Biochemist: The target is a phage tail protein from a Pseudomonadota bacterium, with this sequence: MIYRNFYKTISDGTIDLDSDTIKVMLCDGSYVPDISHEFKSHITGEVTGTGYTAGGATLANKSIVLDGNESKFDADDVIWGGSTLTARFAVMYASTGVDATSPLIGVWDFGSDKSTNNSAFELTWSSTGILRFKAAA

The starting binder is a nanobody, numbered sequentially along the chain: QVQLVESGGGLVQPGGSLRLSCAASGFTFSNYIMNWYRQVPGQGLEWVTSIFPFGFTNYADSVKGRFTVSRDNPKSTVSLQMNSLKPEDTGVYYCMAVTLRDENDRHWGQGTQVTVSS

Computed backbone of the complex, before any changes:
Amino acid sequence: MIYRNFYKTISDGTIDLDSDTIKVMLCDGSYVPDISHEFKSHITGEVTGTGYTAGGATLANKSIVLDGNESKFDADDVIWGGSTLTARFAVMYASTGVDATSPLIGVWDFGSDKSTNNSAFELTWSSTGILRFKAAA
Amino acid sequence: QVQLVESGGGLVQPGGSLRLSCAASGFTFSNYIMNWYRQVPGQGLEWVTSIFPFGFTNYADSVKGRFTVSRDNPKSTVSLQMNSLKPEDTGVYYCMAVTLRDENDRHWGQGTQVTVSS
């Protein structure tokens, strides 16, 4: 799910997906995804646990490329090694280090609680990329 | 050398208005999100408002509708218009700059005192 405000922030140049600090955080099932949430300060239920640092992980090796008639945003998969945690959602946002100024991008629902016990928690992005921007048919 | 210098603070009666200003130098102002924070006696440091390079603004609920933030990128200034002031708005107001390009890059001003009292 893409947060409604992301369409504004990407359109007006607030977020540059390629050059800005983009992070992904993990939330447990107490978070209720809400399309109208705008900033990291609106997010609740961030997980705690060994191997996880509050605020989540920074995306590495980000790219934006043309792929046919679409633009594709992609990055490396994300791994929390040696982790002990339970998560239901991944929430992506652009970060200033200040929650009230860190705009939300999207939330991914794992469909059920996913747990690790002193092992790697991995977010593997789709082979077609993290986000795709395409013209209407 | 980065500098943020606040001005415009003072004593005002409840219901009155003040306009704060923050002059910035030593960095590319148009690349930074500008923020106002306040230190209210007994409550610690509180975020008040932010304004993004392209004019997007966000306000704390306690000030929404009463305060208006604006920026002048050519002049490297950010302003805070404070209307309908209340005693609970009393505090030291700080200007602060951050950027999405580096979450560890932040700069603080020295603060300006605002006192709302009869």

Structural biologist: Every structure and outcome here is a computed prediction, with nothing measured in a lab.

Biochemist: The first round swaps the binder's asparagine 35 to glycine. Does that improve predicted binding?

Structural biologist: No, it comes out about the same, so the starting sequence remains the working design. Framework residue Asn35 only grazes target Thr101, and glycine makes no consistent contact. Elsewhere, binder Phe56 and Glu103 gain packing against target Lys8 and Lys23, respectively, without a net benefit.

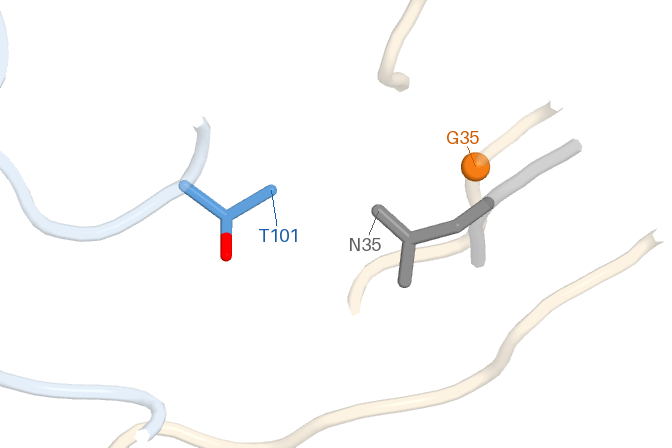
Asparagine 35 to glycine near target Thr101, with the old side chain gray, the new one orange and the target blue. Only one of the repeated predictions is pictured each time, with dashes for its possible hydrogen bonds; the text goes by what most predictions agree on, which may be fewer bonds.

Biochemist: Does isoleucine 33 to glutamate, together with serine 50 to alanine, lose predicted affinity?

Structural biologist: Yes, a great deal. Ile33 in CDR1 rests against target Thr101, which Ser50 in CDR2 just brushes. With both swaps, the binder has no reliable placement. Putting a charge in a nonpolar contact may be costly, but the two effects can't be separated.

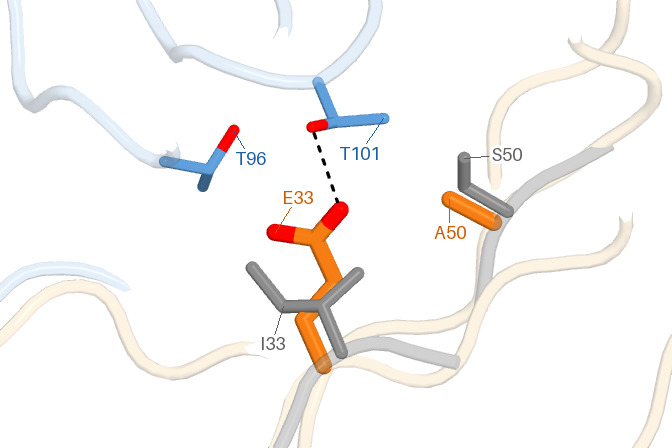
Isoleucine 33 to glutamate and serine 50 to alanine, with target Thr96 and Thr101.

Biochemist: Can you tell me whether asparagine 58 to leucine is expected to make a weaker binder?

Structural biologist: Yes, far weaker in the prediction. Asn58 in CDR2 lies against target Phe39, and the variant yields no convincing complex. Leucine might seem a natural partner for an aromatic ring, so the result suggests that the polar amide matters here.

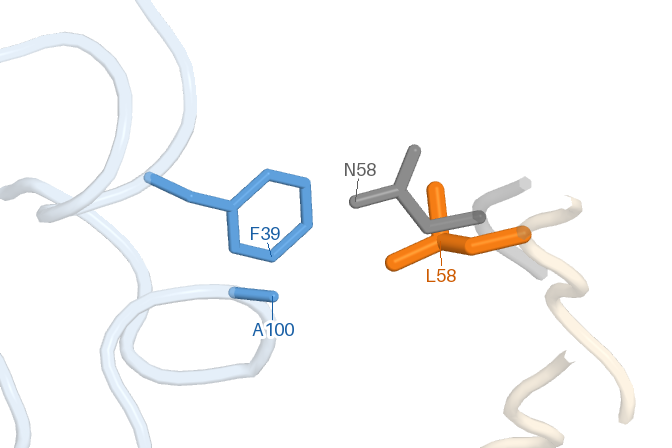
Asparagine 58 to leucine, with target Phe39 and Ala100.

Biochemist: Is phenylalanine 52 to tyrosine plus leucine 100 to tyrosine an improvement?

Structural biologist: No, a large predicted regression. Phe52 in CDR2 contacts target Thr14, Phe39, Thr101 and Pro103. Leu100 in CDR3 nestles among target Thr14, Asp20, Ala94, Ser95 and Thr96, while its backbone hydrogen-bonds to Thr21. The variant's position is uncertain; either site might lack room for a larger, hydroxyl-bearing side chain.

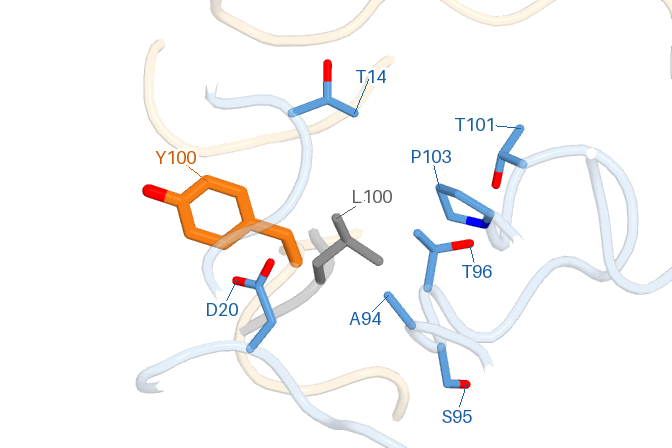
Leucine 100 to tyrosine, with target residues including Asp20, Ala94, Ser95 and Thr96.

Biochemist: Does glutamate 103 to histidine lose computed affinity?

Structural biologist: Yes, heavily. Glu103 in CDR3 forms a salt bridge with target Lys23, hydrogen-bonds to Ser95 and leans on Thr21 and Thr96. With histidine, no dependable binding mode emerges, plausibly because the negative charge that pairs with the lysine is gone.

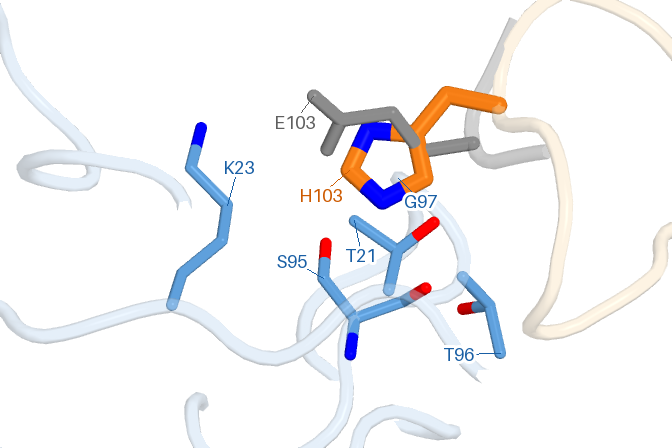
Glutamate 103 to histidine, with target Thr21, Lys23, Ser95, Thr96 and Gly97.

Biochemist: I wonder whether phenylalanine 54 to arginine weakens predicted binding.

Structural biologist: It is predicted to be stronger, in fact, and this becomes the working design. Phe54 in CDR2 lies against target Asp12 and Gly13. Arginine keeps the Asp12 packing and adds a hydrogen bond to that residue's backbone. A hydrogen-bond donor seems to suit this polar spot better than a ring, although no salt bridge appears.

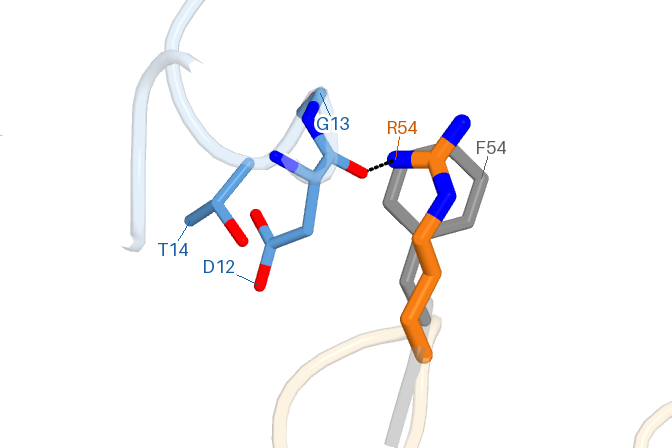
Phenylalanine 54 to arginine, with target Asp12, Gly13 and Thr14.

Biochemist: With Arg54 in the binder, does glutamate 103 to histidine improve things?

Structural biologist: No, predicted binding falls sharply again. Glutamate still pairs with target Lys23 and hydrogen-bonds to Ser95 in the working design, while the histidine variant can't be placed with confidence. The gain in CDR2 apparently doesn't compensate.

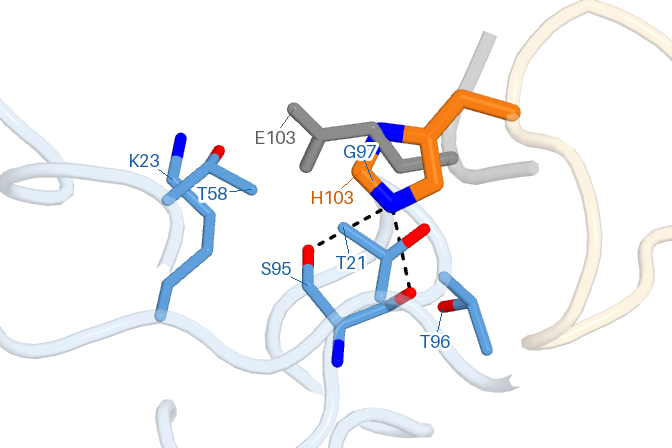
Glutamate 103 to histidine, with target residues including Lys23, Thr58 and Ser95.

Biochemist: Does threonine 99 to asparagine cost any predicted affinity?

Structural biologist: Yes, a lot. Thr99 in CDR3 only skims target Ser95 and Thr96, yet asparagine leaves the whole complex uncertain. The contacts don't explain that; an effect on the loop's shape is one possibility.

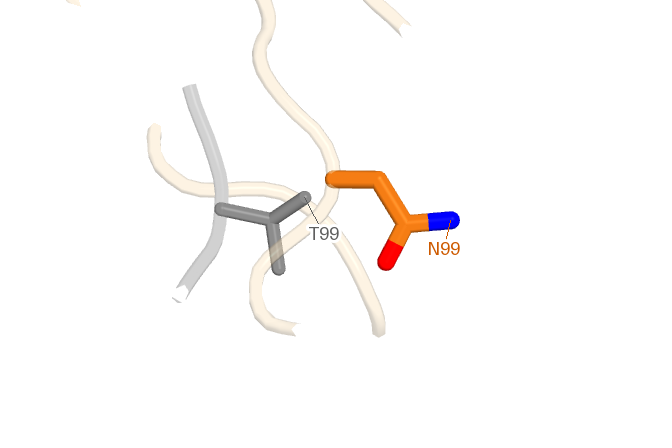
Threonine 99 to asparagine, with no target residue close enough to be drawn.

Biochemist: Would threonine 99 to serine with leucine 100 to tyrosine be modelled as a weaker binder?

Structural biologist: Yes, much weaker in the model. Binder Thr99 is peripheral, but Leu100 sits closely surrounded, with target Pro103 now among its neighbors. The variant finds no trustworthy fit. Tyrosine 100 is suspect after appearing in two poor pairs, though neither isolates it.

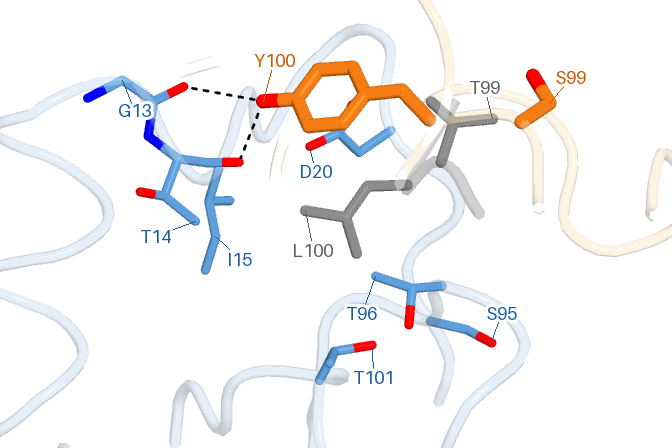
Leucine 100 to tyrosine and threonine 99 to serine, with target residues including Thr14, Ile15, Asp20 and Thr96.

Biochemist: Does phenylalanine 52 to tyrosine with valine 98 to tyrosine improve predicted binding?

Structural biologist: No, it is a major step back. Binder Phe52 occupies the patch around target Phe39 and Pro103, and Val98 in CDR3 touches target Thr96. No clear arrangement survives the swaps. Both add bulk and a hydroxyl, so crowding at either site could be responsible.

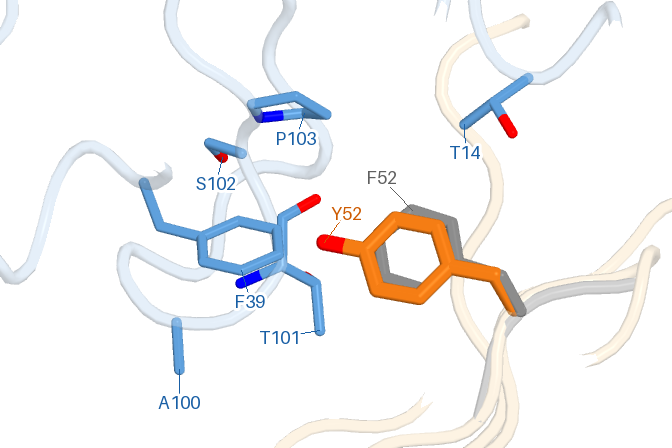
Phenylalanine 52 to tyrosine, laid onto the earlier design's pose, with target residues including Thr14, Phe39, Thr101 and Pro103.

Biochemist: Does phenylalanine 56 to leucine with aspartate 102 to serine lose predicted affinity?

Structural biologist: No, it gains a great deal, and both swaps join the working design. Leu56 in CDR2 rests on target Phe39 as phenylalanine does, and Ser102 in CDR3, like aspartate, hardly reaches target Thr21. Binder Glu103 gains packing with target Gly97, while Arg54 loses its packing with target Asp12. These small shifts don't explain such a gain. Removing a negative charge near target Asp20 might help, but neither swap can be credited alone.

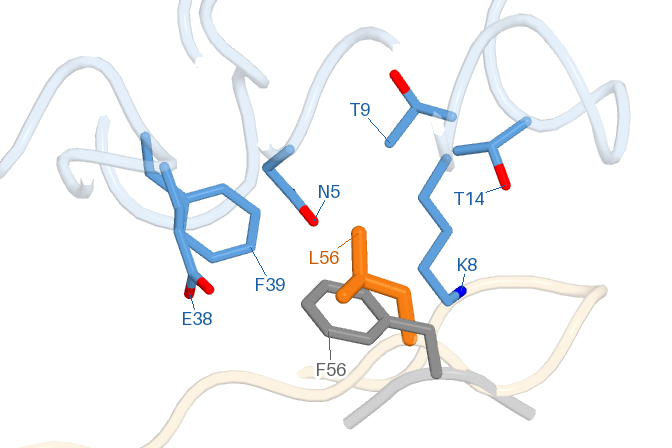
Phenylalanine 56 to leucine, with target residues including Lys8, Thr9 and Phe39.

Biochemist: Can you say whether leucine 100 to phenylalanine weakens computed binding?

Structural biologist: Yes, severely. The ring keeps leucine's contacts, including the backbone bonding to target Thr21, and also reaches Ile15 and Pro103. But binder Phe52, Leu56 and Glu103 lose their packing against target Pro103, Phe39 and Thr21, respectively. The larger residue seems to gain its contacts at the expense of the rest of the interface.

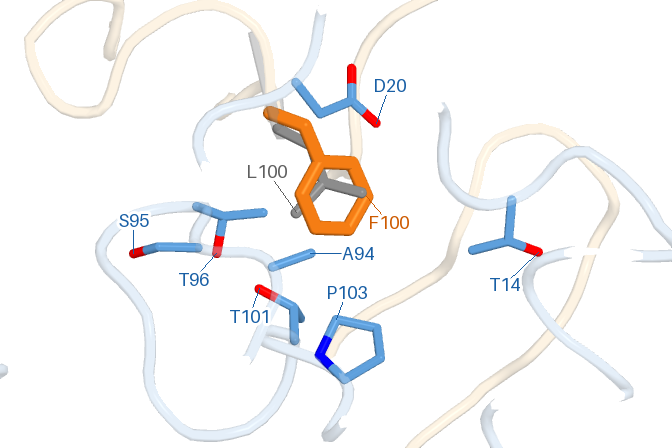
Leucine 100 to phenylalanine, with target residues including Asp20, Ala94, Thr96 and Pro103.

Biochemist: Is arginine 101 to lysine an improvement?

Structural biologist: No, predicted binding is about level, so arginine stays. Arg101 in CDR3 hydrogen-bonds through its backbone to target Thr21. Lysine retains that, adding a hydrogen bond to target Ser19 and both packing and a salt bridge with Asp20, while binder Glu103 slips off target Thr21. The new polar contacts may only repay the cost of displacing water.

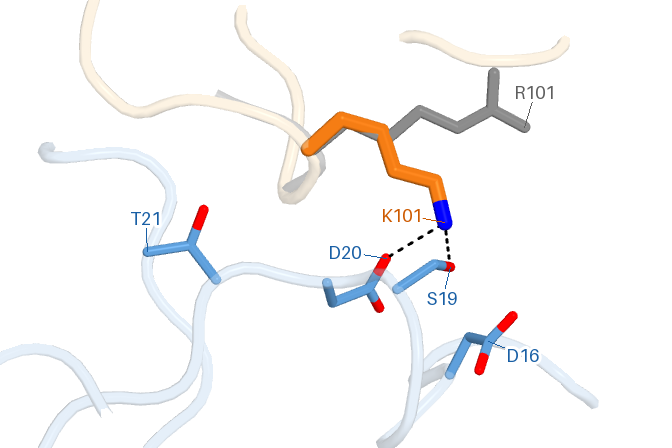
Arginine 101 to lysine, with target Asp16, Ser19, Asp20 and Thr21.

Biochemist: Does swapping the binder's valine 98 to serine lose predicted affinity?

Structural biologist: No, it gains, and Ser98 enters the working design. Valine presses against target Thr96, whereas serine scarcely meets it. Binder Leu100 picks up target Pro103, while Ile33 and Glu103 lose packing with target Thr101 and Thr21, respectively. A smaller residue may let CDR3 settle better, though the contacts offer no clear explanation.

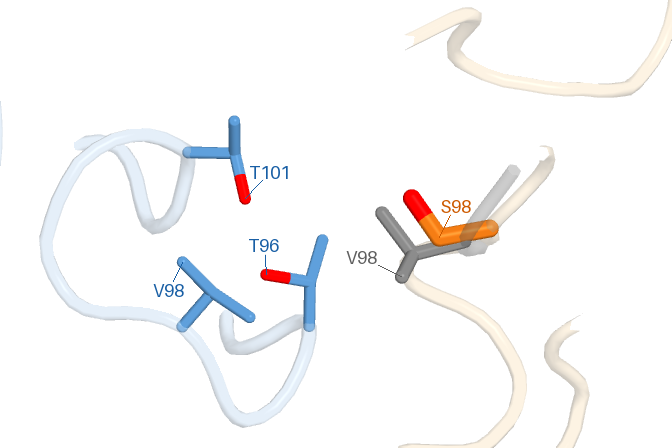
Binder valine 98 to serine, with the target's Thr96, Val98 and Thr101.

Biochemist: I wonder if asparagine 58 to phenylalanine is expected to weaken the binder.

Structural biologist: Yes, the expected loss is large. In the working design, Asn58 both touches target Phe39 and hydrogen-bonds to the backbone of target Ala100. Phenylalanine leaves the docking unresolved. Neither its side chain nor leucine's can make that bond, which could account for both results.

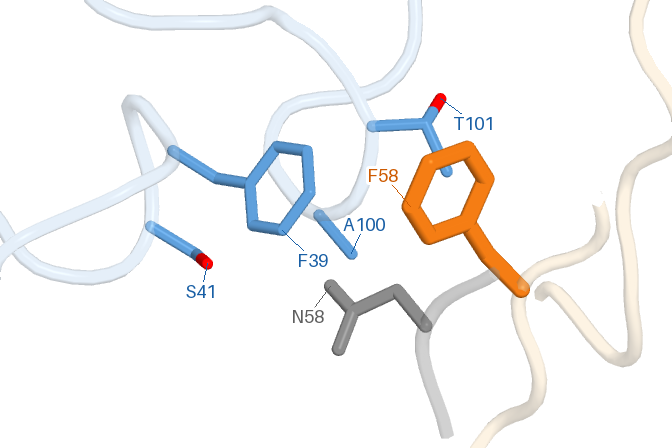
Asparagine 58 to phenylalanine, with target Phe39, Ser41, Ala100 and Thr101.

Biochemist: Does asparagine 35 to aspartate improve predicted binding?

Structural biologist: No, it is a regression. Both residues make only glancing contact with target Thr101, so the contacts don't tell us why. Since glycine is tolerated in the starting design, the likelier problem is the added negative charge rather than the missing amide.

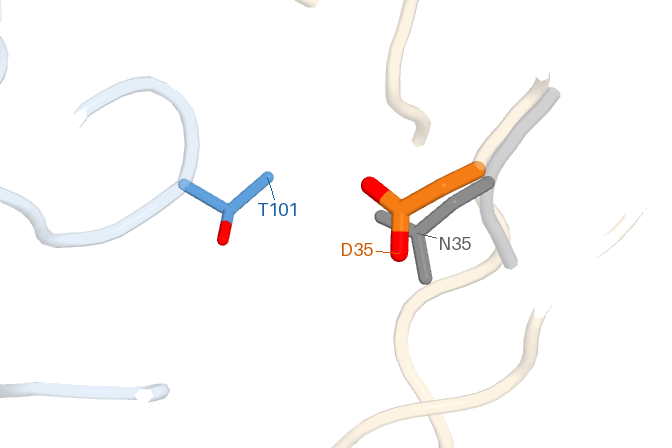
Asparagine 35 to aspartate, with target Thr101.

Biochemist: Does leucine 100 to methionine lose modelled affinity?

Structural biologist: Yes, it does. Methionine preserves the backbone bonding to target Thr21 and reaches Thr14 and Ile15, but gives up Thr96. Taken with phenylalanine, this suggests that leucine's compact, branched shape matters more than extra reach.

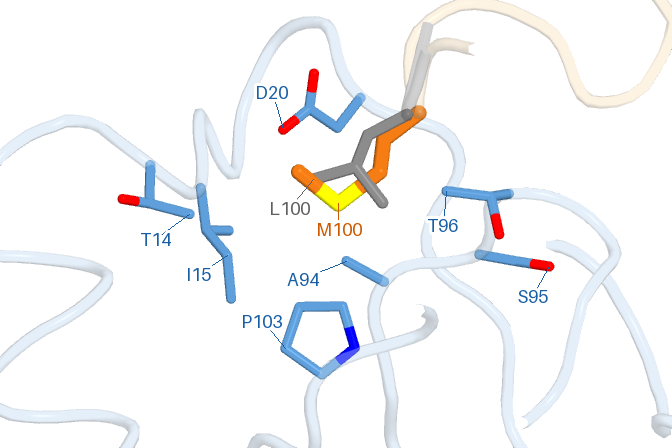
Leucine 100 to methionine, with target residues including Thr14, Ile15, Asp20 and Thr96.

Biochemist: Would serine 50 to aspartate make a weaker binder in the prediction?

Structural biologist: Yes, predicted binding drops steeply. Binder Ser50 makes only faint contact with target Thr101, and aspartate gives no credible binding geometry. A carboxylate might be hard to fit or keep hydrated there, but that slight contact can't establish the cause.

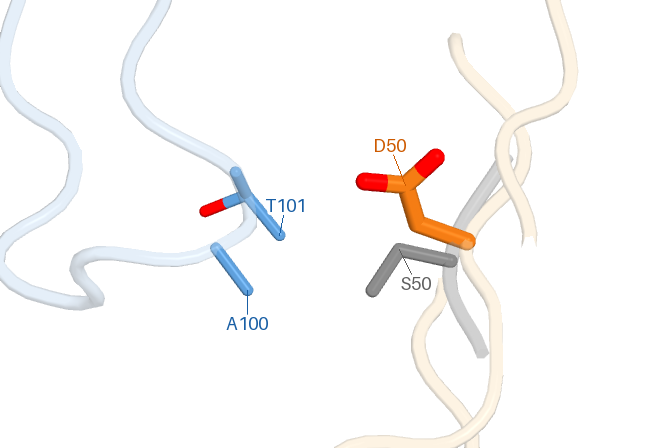
Serine 50 to aspartate, with target Ala100 and Thr101.

Biochemist: Which design comes out best overall?

Structural biologist: The one carrying phenylalanine 54 to arginine, phenylalanine 56 to leucine, valine 98 to serine and aspartate 102 to serine. Its interface is confidently modelled, and its predicted binding is far better than at the start. Its sequence is: QVQLVESGGGLVQPGGSLRLSCAASGFTFSNYIMNWYRQVPGQGLEWVTSIFPRGLTNYADSVKGRFTVSRDNPKSTVSLQMNSLKPEDTGVYYCMASTLRSENDRHWGQGTQVTVSS

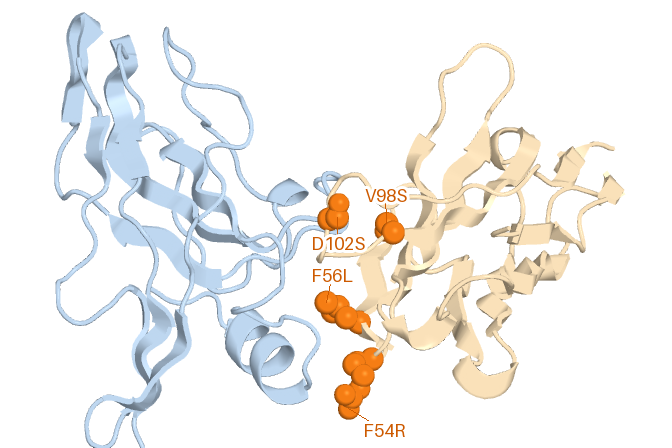
The whole final complex, with the target pale blue, the binder pale orange and the side chains that differ from the start as orange spheres.

Biochemist: So what does this target want from a binder?

Structural biologist: In CDR3, the predictions favor leucine at 100, fitted against target Asp20, Ala94, Ser95, Thr96 and Pro103, with the backbone at 100 and 101 bonded to target Thr21. They favor glutamate at 103 for target Lys23 and Ser95, a small serine at 98, and either arginine or lysine at 101.

In CDR2, they favor a hydrogen-bonding arginine at 54 beside target Asp12, and asparagine at 58 for the backbone of target Ala100. Binder Phe52 and Leu56 supply nonpolar packing around target Phe39, though Leu56 shows its benefit only as a pair with Ser102. Binder Trp47 rests on target Ala100, and Arg106 bonds to the backbone of target Thr96 and Gly97, but no swap tests either.

The predictions disfavor aspartate at 35 or 50, leucine or phenylalanine at 58, asparagine at 99, phenylalanine or methionine at 100, and histidine at 103. Tyrosine at 52, 98 or 100, glutamate at 33 and alanine at 50 appear only in poor pairs, so their individual effects remain open. Overall, the predictions favor preserving the close fit and polar partners over adding bulk to gain contacts.